# Nanobody mutations against a Chloroflexota archease domain

The target was an archease domain-containing protein from Chloroflexota.

Target sequence: MVRPPAFEELDHTADLALLIRGATLPELFVNAARAMFAQMTDQEPGQPAVKRRVRVTGIDVESLLVAWLNELLFLSETKREVYSGFQIHSLSARELRATVKGGPSAELDLLIKSATFHNLTVEAGPEGFQATVVLDV

Starting nanobody, numbered sequentially along the chain: EVQLVESGGGVVQPGGSLRLSCVASRIISNLFFAAWYRQTPGNQRDWLATILSESRISYADSVKGRFTVSRDNAKNTVYLQMNSLRPEDTALYYCRDLVDDYWGQGTLVTVSS

Backbone model:
């Protein structure tokens, strides 16, 4: 019979917290997407270049932000693409429409499962907006 | 072309009130993601308040409790209600569209006895 060790490292969920800033609300959303993909890879998207139209809905700015990031993760996974260009065409409290630019993904440094609502608040202040986004990796 | 037009400025005595309006020439996305700023000569613009929705409004400490932001969606208008005005509130007041980052030309508020 083996004696149990005095301590052991337990499995834990790896979360990644990103502090995102933007002078406008679209800039906050673009910077969140750019930051998320920068965590996944430091390589440029491959060829051929692609554009994808994106539309998401929500009930407030926080739910739109989460829906935005999760739609991009869904597209990235299903199309095997990474995105580096983001243009928001319209943004209301309930809907976002955008075009994203990227290309085939080569090798990812990090797999992100989802963006979460964990302690998510979009805060307004003198320099615009900030939010801490927790990503489930 | 988006144009924001502020109005409602004027001369008022200390302790008085004014209501500023900001009207967009085109419909800003629902809920008027907008902010109010003010500027005195020789200084940078100071942030006063931001509206994300009727229930999501943030204020700078210097105006909290005295200034109130509201919105009338039917008129595509955002308001700044200014109460208990002080001489240091004398400034050019601007509204800003936080989706397309347009600014109005400003409306002057002078608080003086």
């Amino acid at each position: 019979m083996v004696r149990p060790p005095a301590f052991e490292e337990l499995d834990h969920t790896a979360d990644l917290a990103l502090l995102i800033r933007g002078a406008t609300l679209p800039e906050l959303f673009v910077n969140a997407a750019r930051a998320m993909f920068a965590q996944m890879t430091d390589q440029e998207p491959g060829q051929p270049a692609v554009k994808r139209r994106v539309r998401v809905t929500g009930i407030d700015v926080e739910s739109l932000l989460v829906a935005w990031l999760n739609e991009l993760l869904f597209l990235s996974e299903t199309k095997r693409e990474v995105y580096s260009g983001f243009q928001i065409h319209s943004l209301s409290a309930r809907e976002l429409r955008a075009t994203v630019k990227g290309g085939p993904s080569a090798e990812l440094d990090l797999l992100i499962k989802s963006a979460t609502f964990h302690n998510l608040t979009v805060e307004a202040g003198p320099e615009g907006f900030q939010a801490t986004v927790v990503l489930d990796v | 072309e988006v144009q924001l037009v502020e109005s409602g400025g004027g001369v008022v005595q200390p302790g008085g009130s004014l209501r500023l309006s900001c009207v967009a020439s085109r419909i800003i996305s629902n809920l008027f993601f907008a902010a109010w700023y003010r500027q005195t000569p020789g200084n940078q613009r100071d942030w006063l308040a931001t509206i994300l929705s009727e229930s999501r409004i943030s204020y700078a400490d210097s105006v909290k409790g005295r200034f109130t932001v509201s919105r009338d969606n039917a008129k595509n208008t955002v308001y700044l209600q200014m109460n208990s005005l002080r001489p240091e509130d004398t400034a050019l007041y601007y509204c800003r569209d936080l989706v397309d980052d347009y600014w109005g030309q400003g409306t002057l508020v002078t608080v003086s006895s």

All structures and outcomes came from comparing computed interfaces, and none was measured.

## The CDRs around target F129 and A23

The first design added L31->M + L52->T to the starting nanobody, the initial baseline. Binder L31 had no stable contact, while L52 rested against target F129. The pair was predicted to be very unfavorable for binding and was dropped. M31 stayed off the target and T52 still met F129. Small, polar threonine may have covered that ring poorly, though neither mutation was tested alone.

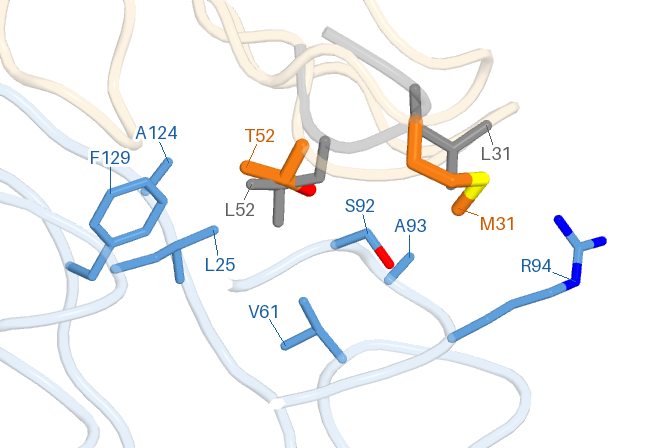
L52->T + L31->M near target V61, A124 and F129, with old side chains gray, new ones orange and target residues blue. Here and below, any dashes link polar atoms that lie close in one sampled model; the text follows the consensus of the predictions, so the two can differ.

Next came N30->I + L98->Y. Binder N30 had no lasting contact; L98 lay against target F129 and shared a backbone hydrogen bond with target L25. The mutations left a weaker predicted binder and were discarded. Y98 kept both interactions and I30 added none, so the contacts did not explain the loss.

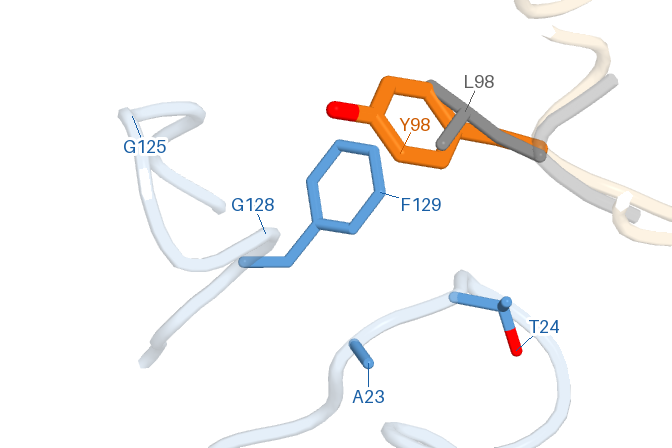
L98->Y near target A23, T24 and F129.

N30->Q + R96->L again changed binder N30, along with R96, which grazed target A23 and T24. Honestly, this mutant looked like a big step backward in the model, and the baseline stood. Neither new side chain held a contact, although binder Y37 gained a hydrogen bond to the backbone of target P126. Arginine may have mattered more than its light contact suggested.

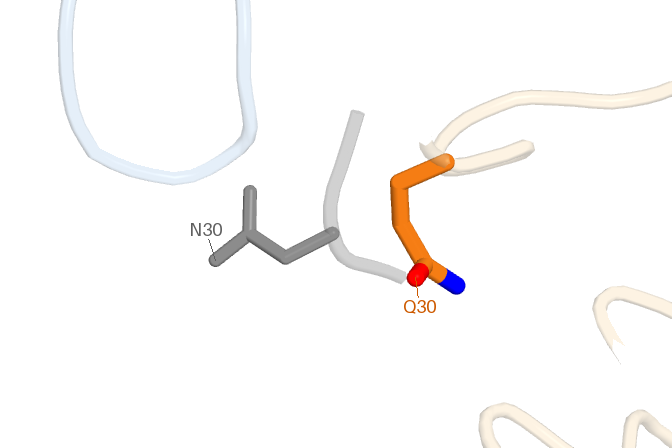
N30->Q, with the old binder overlaid on the new pose and no target residue close enough to draw.

## CDR1, CDR2 and target S92 and A93

F33->Y altered a binder ring that sat against target L25, V61 and S92. Swapping in tyrosine gave a stronger predicted binder, which became the baseline. Y33 gave up V61 but kept L25 and S92, and it hydrogen-bonded to the S92 backbone. The hydroxyl probably helped by supplying a polar partner while preserving the ring.

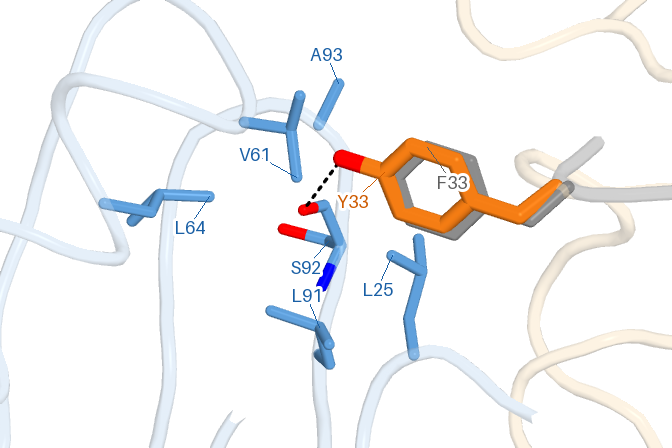
F33->Y among target L25, V61 and S92.

The next design was F32->Y + T50->S + R96->Q + V99->N. Binder F32 had touched target S92, and T50 had contacted A124 and F129. R96 had brushed target A23 and T24, and V99 had brushed P26 and L91. With these mutations, predicted affinity fell sharply, and the set was rejected. The model could not place the binder reliably, so no contact or single mutation could be blamed.

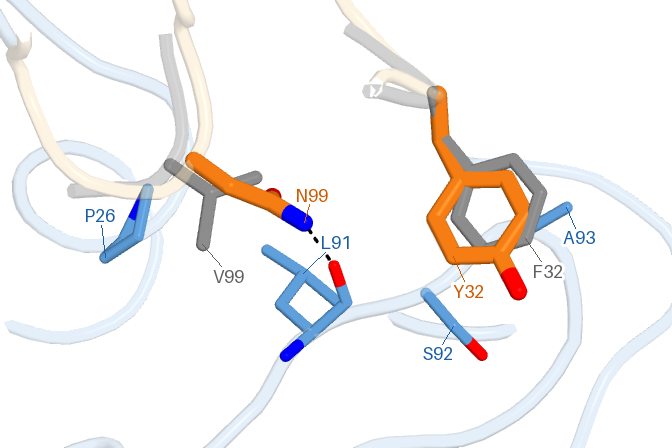
V99->N + F32->Y near target P26, L91 and S92.

S53->A changed a CDR2 serine that had no consistent contact. It was predicted to be neutral for binding and was not retained. A53 settled against target A93, and binder E54 formed a salt bridge with target R94, but these additions apparently counted for little.

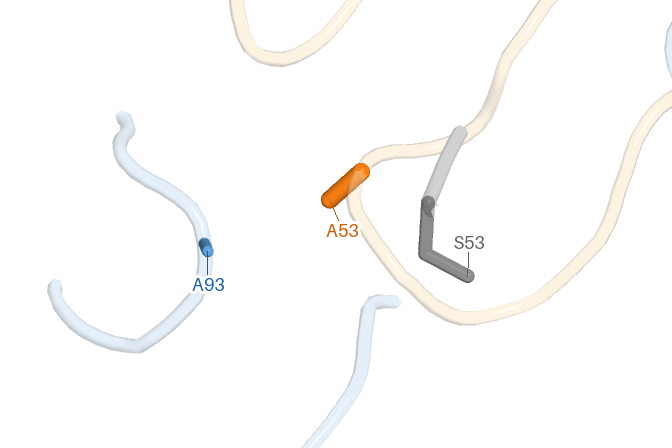
S53->A beside target A93.

F32->D + L52->F replaced the binder residues lying against target S92 and F129, respectively. The pair left a stronger predicted binder and became the baseline. D32 hydrogen-bonded to the backbone of target A93, while F52 spread across target V61, V122, A124 and F129. Binder Y33 also reached target A93, and V99 settled against P26. Either the new polar bond or the broader hydrophobic coverage could have produced the gain.

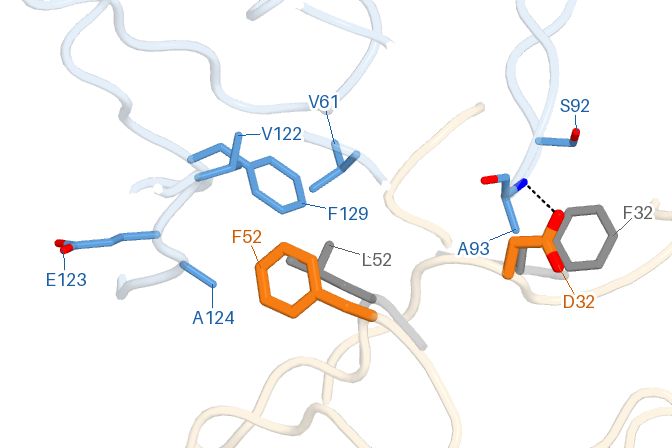
L52->F + F32->D with target V61, A93, V122, A124 and F129.

## CDR3 and its neighbors around target L25

In T50->I + L98->I, both original binder residues touched target F129; T50 also met A124, and L98 held the backbone bond to L25. Honestly, the modelled mutant looked like a major step backward, and it was dropped. I50 lost target A124, while I98 kept leucine's interactions and added packing against L25. New contacts from binder D32, Y33 and R96 did not compensate. A bulkier residue at 50 or different branching at 98 may have spoiled the fit.

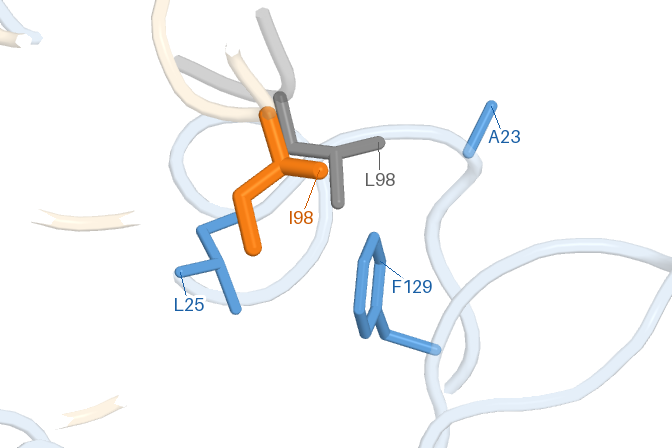
L98->I near target A23, L25 and F129.

L98->K then changed only the leucine that met target L25 and F129. Swapping in lysine gave a weaker predicted binder, so leucine stayed. K98 preserved both interactions and even hydrogen-bonded to the backbone of target A23. The cost of placing a charge beside a hydrophobic ring plausibly outweighed that bond.

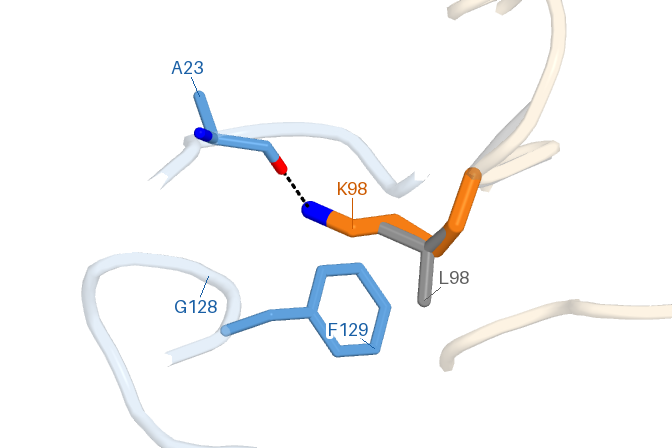
L98->K near target A23 and F129.

Y33->W + V99->Y enlarged two binder residues. Y33 had contacted target L25, S92 and A93, including the S92 backbone bond, and V99 had rested on P26. With this pair, computed affinity fell steeply, and the baseline was unchanged. Both new rings reached target L91, with Y99 hydrogen-bonding to its backbone, and binder Y37 bonded to target P126. However, the hydrogen bonds to target S92 and A93 disappeared, and binder F52 lost target V61. The larger rings may have crowded their neighbors out of position.

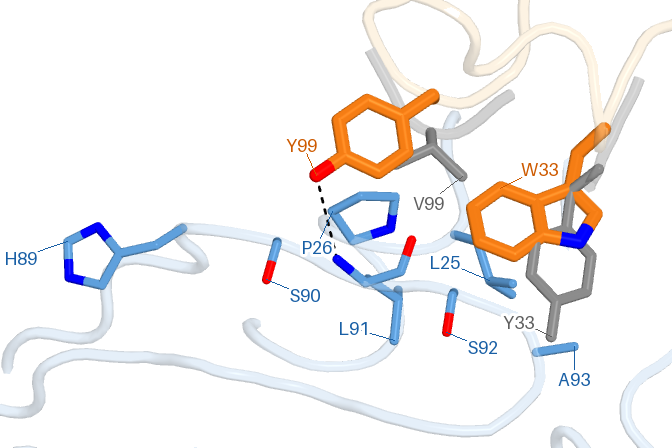
Y33->W + V99->Y near target L25, P26, L91 and S92.

## CDR1 and CDR2 from target D60 to A124

S55->D put a charge on a CDR2 position with no stable contact. It was predicted to be neutral for binding and was set aside. Binder D32 gained packing against target A93, but D55 itself stayed clear of the target, which probably explained the tolerance.

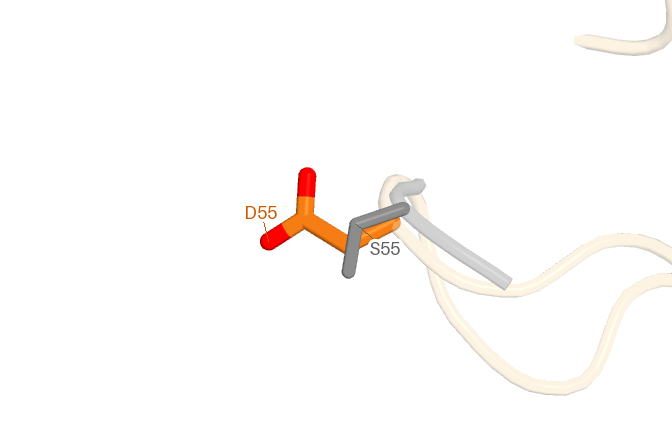
S55->D, with no target residue near enough to draw.

S29->P + S53->A + E54->D + S55->D changed four binder residues, none in steady contact with the target. Together they left a stronger predicted binder, the new baseline. A53 met target A93 and D54 grazed target D60, while P29 and D55 made no lasting contact. Binder Y33 moved to target F129, giving up S92, its hydrogen bond and A93. Binder F52 gained target E123, and S58 gained A124. Since S53->A and S55->D had each been neutral alone, the benefit might have come from proline stiffening CDR1, the shorter acid at 54, or the combination.

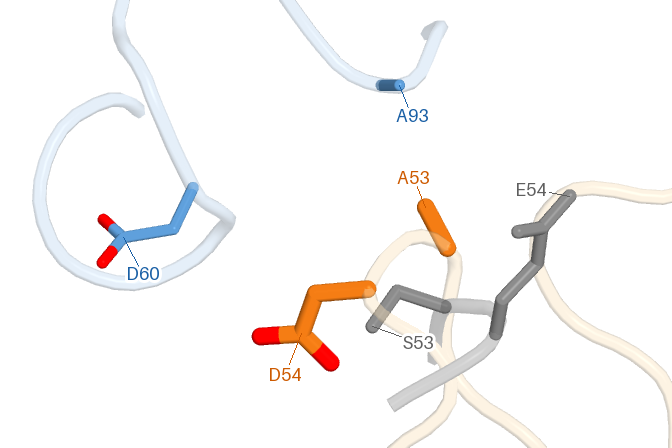
S53->A + E54->D near target D60 and A93.

D32->K reversed the charge of the binder residue that touched target A93 and hydrogen-bonded to its backbone. Honestly, the mutant looked like a step backward in the prediction, and aspartate stayed. K32 held no contact, and binder V99 lost its packing on target L91. Lysine's side chain cannot accept a hydrogen bond as aspartate's can, which likely contributed.

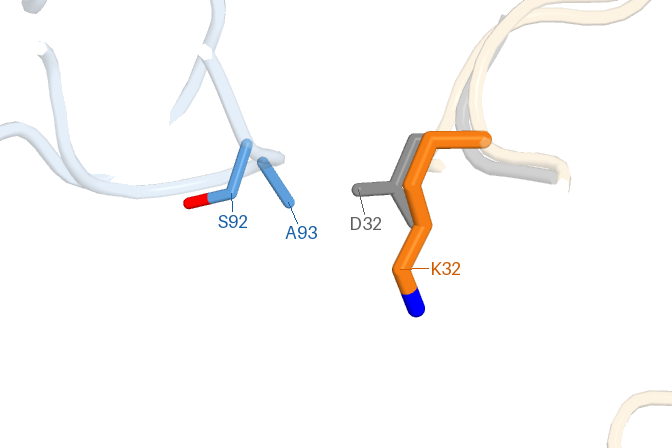
D32->K beside target S92 and A93.

F52->I removed the binder ring covering target V61, V122, E123, A124 and F129. Swapping in isoleucine gave an about equally good predicted binder, and F52 was retained. I52 only skimmed target V61 and F129, and binder D54 came near the like-charged target E62. Binder Y33 left target F129 and recovered its packing and hydrogen bond with S92, perhaps offsetting the losses.

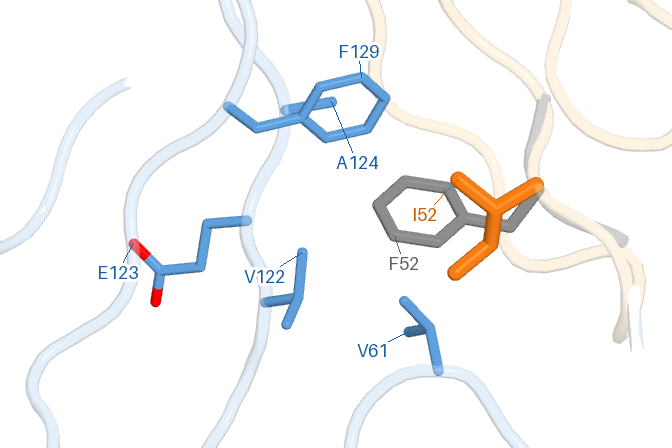
F52->I near target V61, V122, A124 and F129.

S58->G removed a binder side chain resting on target A124. With glycine, predicted affinity stayed about where it was, and the baseline stood. G58 lost the contact, suggesting that it had contributed little.

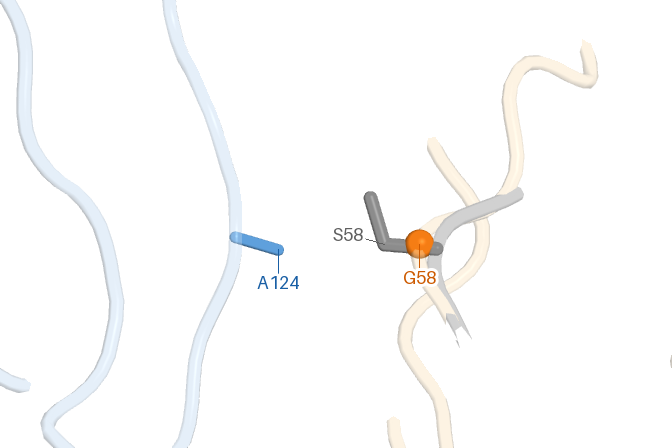
S58->G beside target A124.

## The whole interface

The best design carried S29->P + F32->D + F33->Y + L52->F + S53->A + E54->D + S55->D. It was predicted to bind far better than the starting nanobody, with a confidently modelled interface.

Final sequence: EVQLVESGGGVVQPGGSLRLSCVASRIIPNLDYAAWYRQTPGNQRDWLATIFADDRISYADSVKGRFTVSRDNAKNTVYLQMNSLRPEDTALYYCRDLVDDYWGQGTLVTVSS

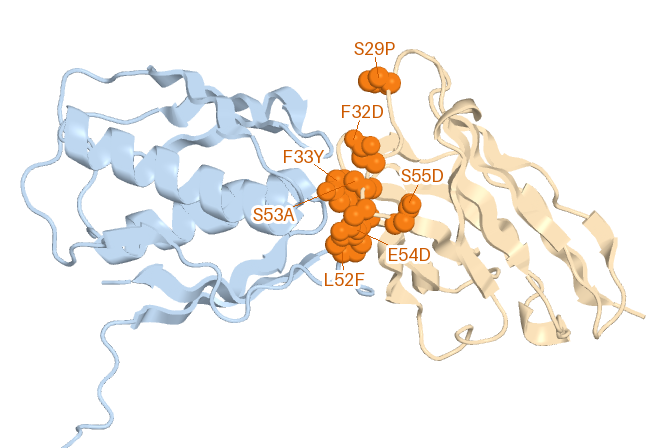
The final complex, with the target pale blue, the binder pale orange and side chains differing from the start shown as orange spheres.

The predictions favored hydrophobic coverage of target F129, supplied by binder Y33, T50, F52 and L98. Tyrosine beat phenylalanine at 33, although its hydrogen bond to target S92 was absent from the final design. At 52, phenylalanine and isoleucine served about equally. At 98, no design with a replacement matched leucine, even with the backbone bond to target L25 intact.

Around that core, the predictions favored a short hydrogen-bond acceptor at binder 32, facing target A93. Binder R56 formed a salt bridge with target E62 and bonded to the V122 backbone, W47 lay across target A124 to P126, and D101 met target T24. Those three binder residues were never varied, so their importance remained untested. Binder positions 55 and 58 tolerated the changes tried.

The predictions argued against lysine at binder 32 or 98 and, less conclusively because the mutations came in groups, against replacing T50 or R96, putting threonine at 52, or enlarging 33 and 99 together.